# Minibinder mutations against an Atribacteria AMMECR1 domain-containing protein

Target sequence: MKAKEESAYVRLARETVENYIKHGKIITPPLGLPEEMTNQKAGAFVSIKKFGNLRGCIGTFMPTQENIAQEIIKNAISAAVDDPRFSPVTVSELGDLIIFSSLF

Starting binder, 82 residues: DNELYDLVRRALEKAFDKVKKIEVLESKKGFIEVLAEVEDDGKDIYLTLAVKGIRLSPSEEDGDDDKIAEAVFKAFAEVYKQ

In silico complex, binder last:
């Protein structure tokens, strides 16, 4: 039986979008993240797709936040609600989203 | 803005085998939006890029491949440091 694995980046981005859309809450980095995500800086992007189509994609190609986790949190919110090409993500859409995130 | 255009051009040249065309859709202080036709592995890719400062918003005309987006972000990061 093959288990589906999500990177810590993708998991953080998903939690961020879900909490922001459902509750209006900007989460802080959860406990248990790889040390690098709270100890290092990097640029990051978050892409959101719905049924195979782009729903939002925002990234910063240089670090702007205290660490990687905060960079992902900021860009996940931006991809969900601040991409001018798209309307903000709604609660009803959350179950249909595929989220990807990577660093540079 | 000539600095942003040059950044876009250099990043696309870094990311892809060939840059065929860069059409400026909008340009103002601190912001540029372009439509780019590039070639990679013998395939044409049509990209729209919006750059605001260090914030980048890529999309492809035909599908949106995370690998293409990742390549574009990495290229911007690399050329920006130069």
């Amino acid at each position: 039986m093959k288990a589906k694995e999500e990177s810590a980046y993708v998991r953080l981005a998903r939690e961020t979008v879900e909490n922001y859309i459902k509750h209006g809450k900007i989460i802080t980095p959860p406990l248990g993240l790889p040390e690098e995500m709270t100890n290092q800086k990097a640029g990051a992007f978050v892409s959101i797709k719905k049924f195979g189509n782009l729903r939002g994609c925002i990234g910063t190609f240089m670090p702007t936040q205290e660490n990687i986790a905060q960079e992902i949190i900021k860009n996940a919110i931006s991809a969900a609600v601040d991409d001018p090409r798209f309307s903000p993500v709604t609660v009803s859409e959350l179950g249909d989203l595929i989220i990807f995130s990577s660093l540079f | 803005d000539n600095e942003l255009y040059d950044l876009v051009r250099r990043a696309l040249e870094k990311a892809f085998d060939k840059v065929k065309k860069i059409e400026v859709l909008e340009s103002k202080k601190g912001f540029i939006e372009v439509l780019a036709e590039v070639e990679d592995d013998g395939k044409d890719i049509y990209l729209t890029l919006a750059v605001k400062g260090i914030r980048l918003s890529p999309s492809e005309e035909d599908g949106d491949d995370d690998k293409i987006a990742e390549a574009v972000f990495k290229a911007f990061a690399e050329v920006y440091k130069q």

The site on the target, an AMMECR1 domain-containing protein from an Atribacteria bacterium, centers on a strand formed by C57 to T60 and the loop that follows it. Binder strand 4 and the loop before it make backbone hydrogen bonds to target G59 and F61. Binder helix 2 lies across target F45, F61, M62, F100 and F104, while target S47, K49, D82 and R85 supply polar contacts.

All complexes here are modeled, and the binding outcomes are predicted from them rather than measured. Each trial mutates the best design so far, called the reference, and is compared with it.

## 1. D64Q

D64Q gives a better predicted binder. In the binder loop before helix 2, D64 hydrogen bonds through its backbone to target K49 and rests against target L54. Glutamine keeps both contacts and also packs against K49, although binder K74 loses touch with target F104. The longer side chain may cover this edge of the site better. D64Q is carried forward.

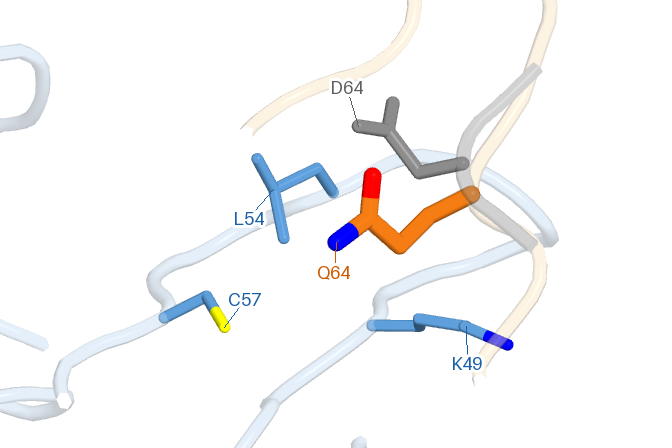
D64Q beside target K49, L54 and C57, with the old side chain in gray, the new one in orange and target residues in blue. Here and below, any dashes link polar atoms that lie close in one sampled model; a bond that most other predictions lack is treated as absent in the text.

## 2. E70A and A77S

If E70A and A77S are made together, binding is predicted to improve. Both lie on binder helix 2. Alanine at 70 keeps the contact that glutamate makes with target F45. Serine at 77 still touches target F61 and F104 and adds a hydrogen bond to the F61 backbone. Binder K74 also regains target F104.

Removing a carboxylate from beside an aromatic ring could help, as could giving a backbone group a small polar partner, but this trial cannot separate the two. Both mutations enter the reference.

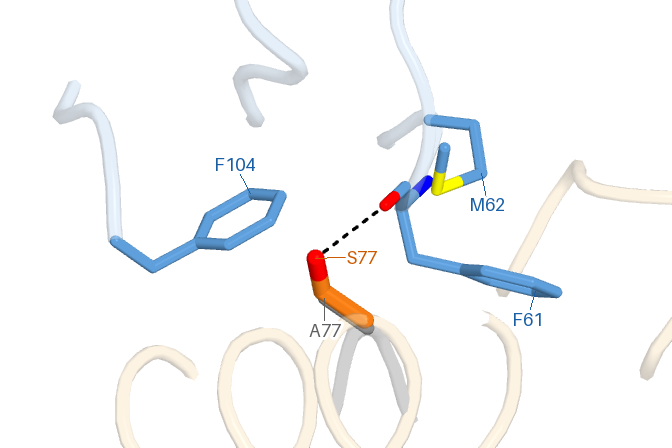
A77S with target F61, M62 and F104.

## 3. E33F

Given E33F, the model expects sharply diminished binding. Binder E33 sits on strand 2 without any steady target contact, and the variant cannot be placed on the target with confidence. No direct contact explains this. Replacing a charge with a bulky aromatic ring may disturb the binder's own sheet. The reference keeps E33.

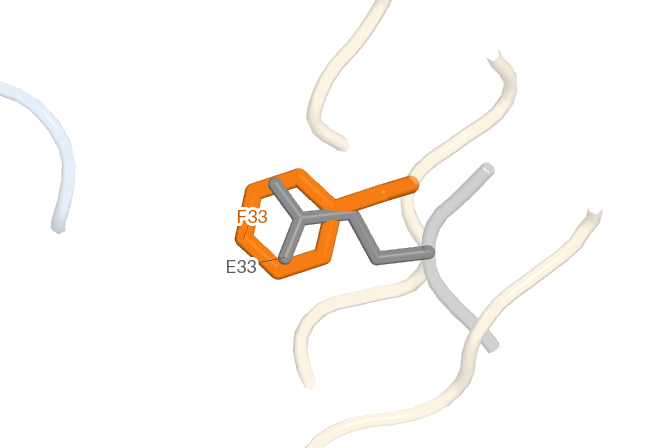
E33F laid onto the earlier design's pose, with no target residue near enough to draw.

## 4. I54L

I54L is flagged as a predicted affinity gain. Binder I54, in the loop leading into strand 4, shares a backbone hydrogen bond with target F61 and lies against target T60, F61, M62 and T64. Leucine retains all of these except the T60 contact.

With no new partner, the contacts do not explain the gain. Leucine branches farther from the backbone than isoleucine and may settle more comfortably against the target loop. I54L joins the reference.

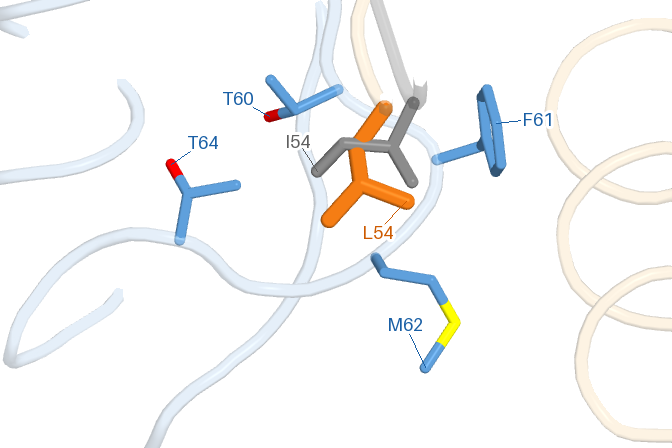
I54L with target T60, F61, M62 and T64.

## 5. N2E and T48D

Basically, N2E with T48D leaves predicted binding about where it is. Binder position 2, on helix 1, has no lasting target contact as either residue. Binder T48, on strand 3, has none either, and aspartate there only grazes target R85. The two added negative charges thus find no firm partner on the target, and neither mutation is kept.

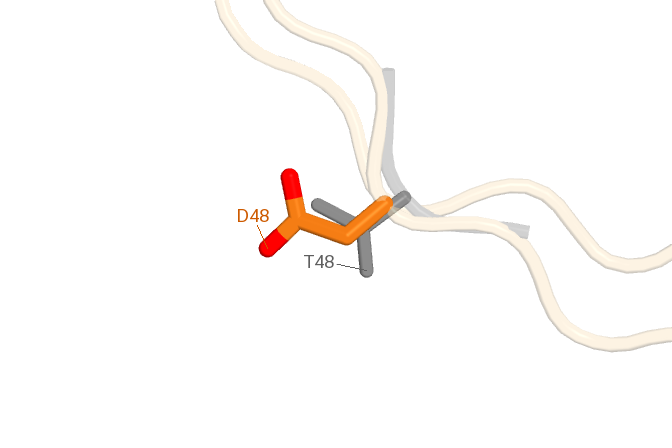
T48D, with no target residue close enough to show.

## 6. T48D

T48D alone gives a far worse predicted binder. Binder D48 now makes a backbone hydrogen bond to target R85, but strand 4 loses contacts. Binder R55 gives up target I58 and its hydrogen bond to the target D82 backbone, and binder L56 leaves target F61.

This suggests a shift in how the strand sits. However, the same aspartate is tolerated alongside N2E, and the contacts do not explain that difference, so it is unsafe to conclude that position 48 simply rejects a charge. The reference keeps T48.

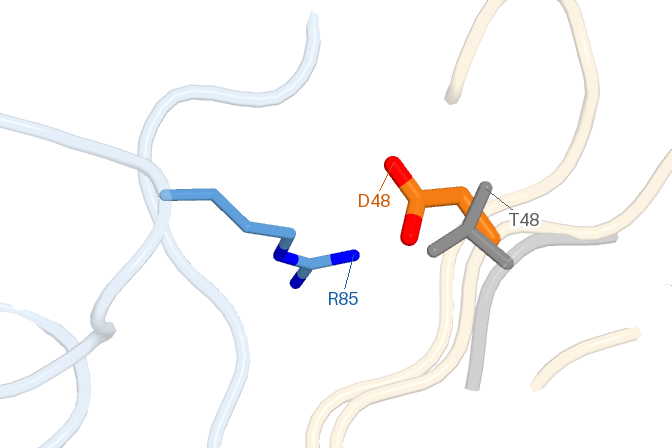
T48D with target R85.

## 7. D66P and F73I

If D66P and F73I are made, modeled binding is severely compromised. On helix 2, binder D66 hydrogen bonds to target S47, forms a salt bridge with target K49 and touches target F100. Proline keeps only F100. Isoleucine at binder 73 retains target F45 and F104 but trades G59 for F61. Elsewhere, binder L56 loses target F61 and binder S77 loses target F104.

Proline cannot replace the carboxylate's polar bonds, and isoleucine lacks the broad ring face that suits an aromatic patch. Either could contribute to the loss, and both are dropped.

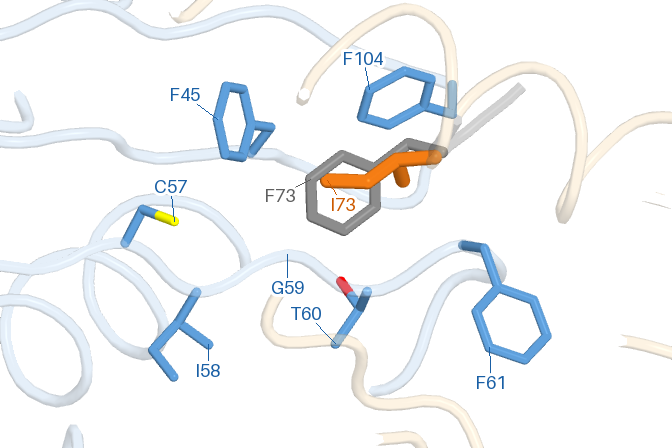
F73I with target F45, C57, I58, G59, T60, F61 and F104.

## 8. P58V and A69V

Given P58V and A69V, the model expects essentially unaltered binding. Binder P58, on strand 4, sits against target C57 and makes a backbone hydrogen bond to target R85. Valine only brushes those two and target L54. On helix 2, binder V69 meets target F45 as alanine does, while binder F73 picks up target T60 and F61.

The proline's contacts may be dispensable, or the added packing may offset their loss. The reference is unchanged.

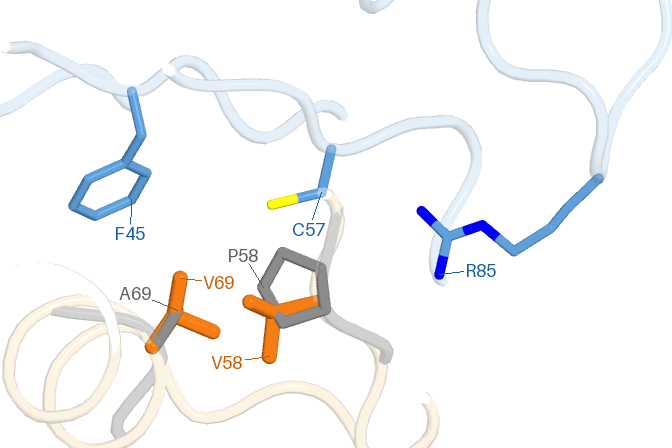
P58V and A69V with target F45, C57 and R85.

## 9. R55T

R55T is flagged as making little difference to predicted affinity. Binder R55, on strand 4, lies along target I58 and engages target D82 through both a salt bridge and a hydrogen bond to its backbone. Threonine makes only glancing contact with target I58 through F61.

The arginine's interactions look important, yet appear to add little overall. One possible reason is that stripping water from charged groups and ordering a long side chain cost about as much as the bonds return. R55 stays in the reference.

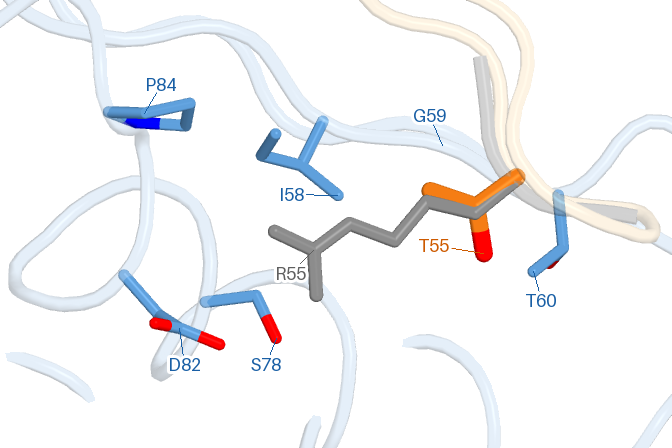
R55T with target I58, G59, T60, S78, D82 and P84.

## 10. Q64Y and D66G

Basically, Q64Y with D66G pushes predicted binding downward. Tyrosine at binder 64 only skims target K49, losing glutamine's backbone hydrogen bond and its packing against target K49 and L54. Glycine at binder 66 gives up target S47, K49 and F100 for a faint contact with F45. Binder F73 gains target F61.

Both mutations loosen the hold on target K49, and glycine may also destabilize the start of helix 2. Their shares of the loss are unknown, and neither is kept.

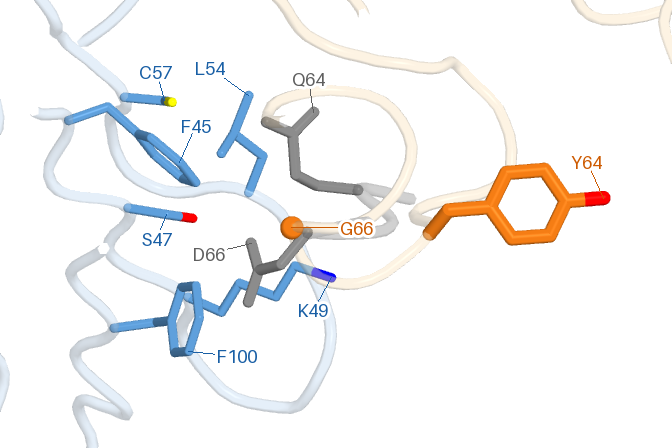
Q64Y and D66G with target F45, S47, K49, L54, C57 and F100.

## 11. R55H and L56F

R55H with L56F gives a far worse predicted binder. In the reference, binder R55 reaches target I58 and D82, while binder L56 pairs backbones with target G59 and leans on target F61. The variant has no reliable modeled placement, so its contacts cannot be read.

Since threonine is tolerated at 55, losing arginine is unlikely to be the whole cause. A larger ring at 56 may crowd the strand pairing, though histidine could bring its own problem. The reference stands.

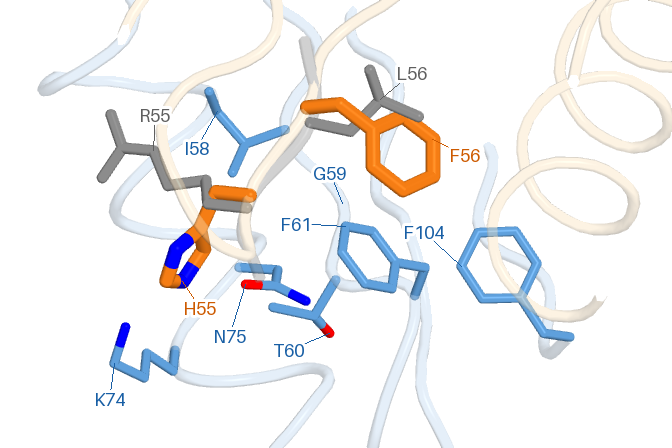
R55H and L56F with target I58, G59, T60, F61, K74, N75 and F104.

## 12. K74R and K81I

If K74R and K81I are made, binding is expected to suffer greatly. These binder lysines on helix 2 rest on target F104 and M62, respectively. Arginine at 74 hardly reaches F104, and isoleucine at 81 has no steady partner. Binder S77 also loses target F104, and binder R55 loses target I58 and the bond to the target D82 backbone.

Lysine's flexible carbon chain can cover a hydrophobic edge while its charge stays in water, and the replacements may do this less well. Neither mutation is tested alone, and both lysines remain.

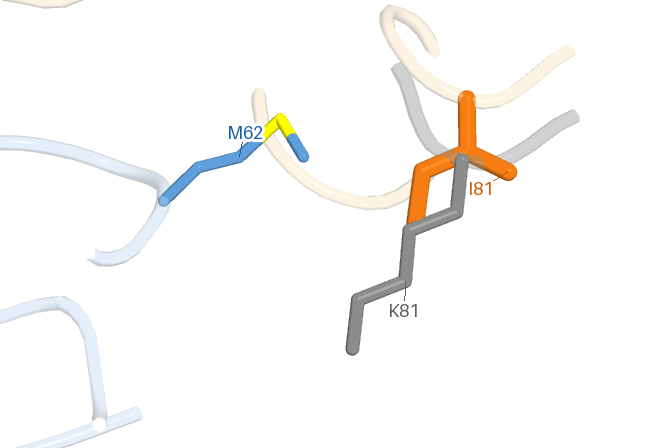
K81I with target M62.

## 13. A69V

Given A69V alone, the model expects much the same binding. Binder position 69 touches target F45 with either side chain, and binder F73 again gains target T60 and F61. Valine is therefore enough to produce those extra contacts, but they bring no clear benefit. Comparison with trial 8 suggests that P58V is also close to neutral, at least alongside V69. The reference keeps A69.

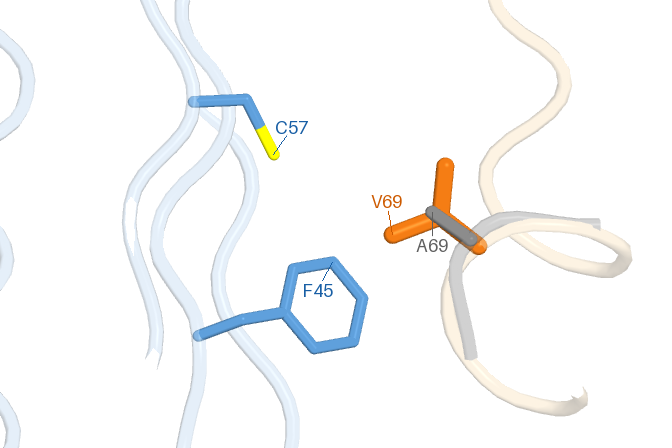
A69V with target F45 and C57.

## 14. Q64E and S77A

Q64E with S77A is flagged as a predicted affinity loss. Glutamate at binder 64 keeps glutamine's contacts with target K49 and L54. Alanine at binder 77 still touches target F61 and F104 but cannot hydrogen bond to the F61 backbone.

That missing bond is a plausible cause and agrees with trial 2. However, position 64 also regains the negative charge removed in trial 1, so S77A cannot take sole blame. The reference keeps Q64 and S77.

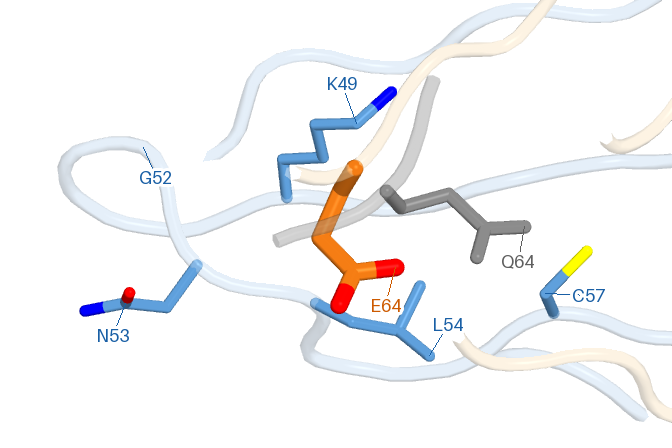
Q64E with target K49, G52, N53, L54 and C57.

## 15. D66F

Basically, D66F pushes modeled binding downward. Phenylalanine at binder 66 maintains contact with target F100 but loses the hydrogen bond to target S47 and the salt bridge with target K49.

This single mutation suggests that the polar bonds are worth more here than an aromatic partner for F100. The proline and glycine variants fit that reading, although each carries a second mutation. D66 is retained.

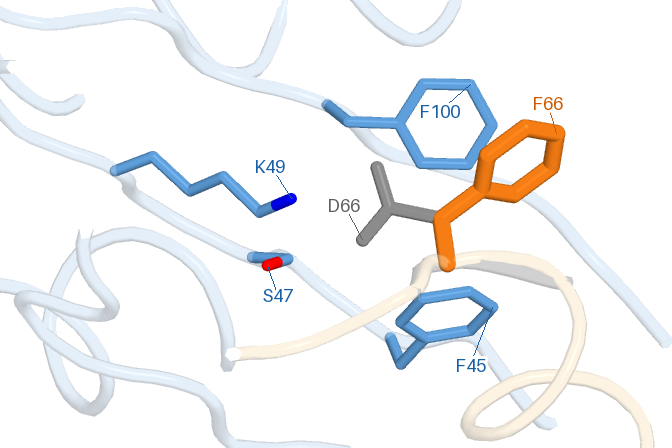
D66F with target F45, S47, K49 and F100.

## 16. F73W

F73W gives a far worse predicted binder. Binder F73 sits among target F45, G59 and F104. Tryptophan keeps these and adds target C57, I58 and F61, but its neighbors on helix 2 lose contact: binder A69 with target F45, and binder K74 and S77 with target F104.

The larger ring may prop the helix away from the surface, so that one residue touches more while the helix as a whole fits worse. The reference keeps F73.

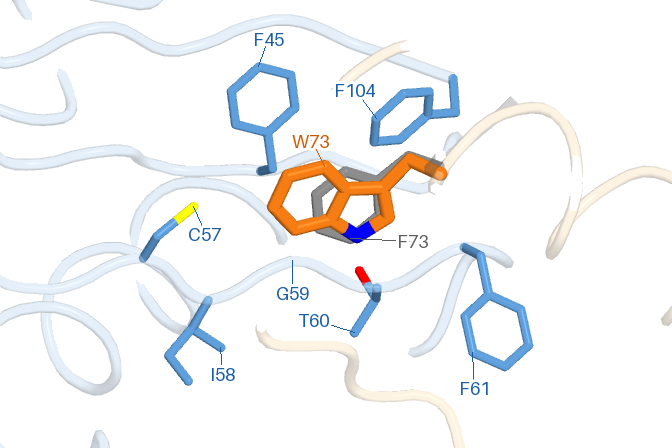
F73W with target F45, C57, I58, G59, T60, F61 and F104.

## 17. S77W

If S77W is made, binding is predicted to weaken. Tryptophan at binder 77 still contacts target F61 and F104, but serine's hydrogen bond to the F61 backbone disappears, and binder K81 parts from target M62.

Both alanine and tryptophan lack this bond, which supports a role for the hydroxyl, though bulk may add to the loss here. S77 stays.

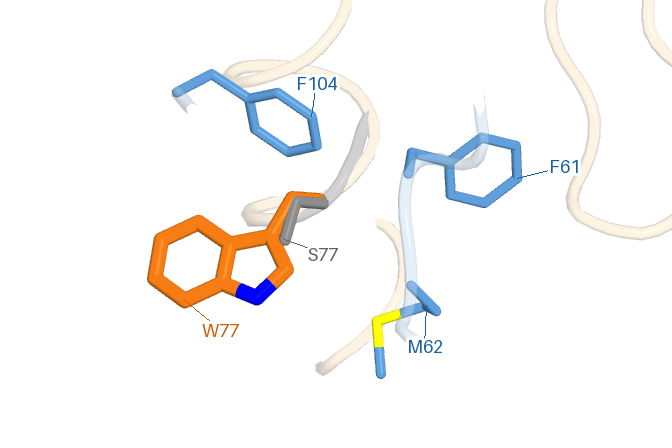
S77W with target F61, M62 and F104.

## The resulting design

The best design is the reference from trial 4, carrying D64Q, E70A, A77S and I54L. It is predicted to bind far better than the starting binder, and its interface is modeled with confidence.

Final sequence: DNELYDLVRRALEKAFDKVKKIEVLESKKGFIEVLAEVEDDGKDIYLTLAVKGLRLSPSEEDGQDDKIAAAVFKAFSEVYKQ

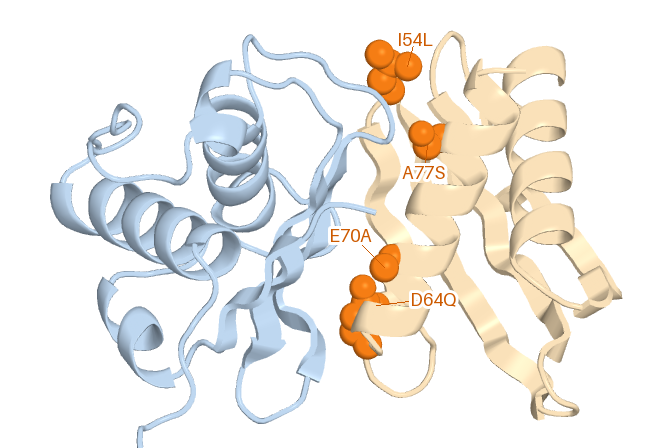
The whole final complex, with the target in pale blue, the binder in pale orange and side chains that differ from the start as orange spheres.

## What this target wants from a binder

The predictions favor backbone pairing with target G59 and F61, supplied by binder positions 56 and 54, with leucine at both. Alongside it, they favor a helix seated closely on target F45, F61, M62 and F104. On that binder helix, phenylalanine at 73 and a small hydrogen bond donor, serine, at 77 fare best among the residues tried. Alanine suits 70, alanine or valine suits 69, and binder F76, Y80, K74 and K81 complete the packing.

At the polar edge, the predictions favor aspartate at binder 66 for target S47 and K49, and glutamine at binder 64 against target K49 and L54. The salt bridge from binder R55 to target D82 appears optional.

They disfavor tryptophan at binder 73 or 77, removal of the carboxylate at 66, and the paired mutations R55H with L56F and K74R with K81I. Binder sheet positions with no steady target contact also call for care, since E33F and T48D each bring a large predicted loss when made alone.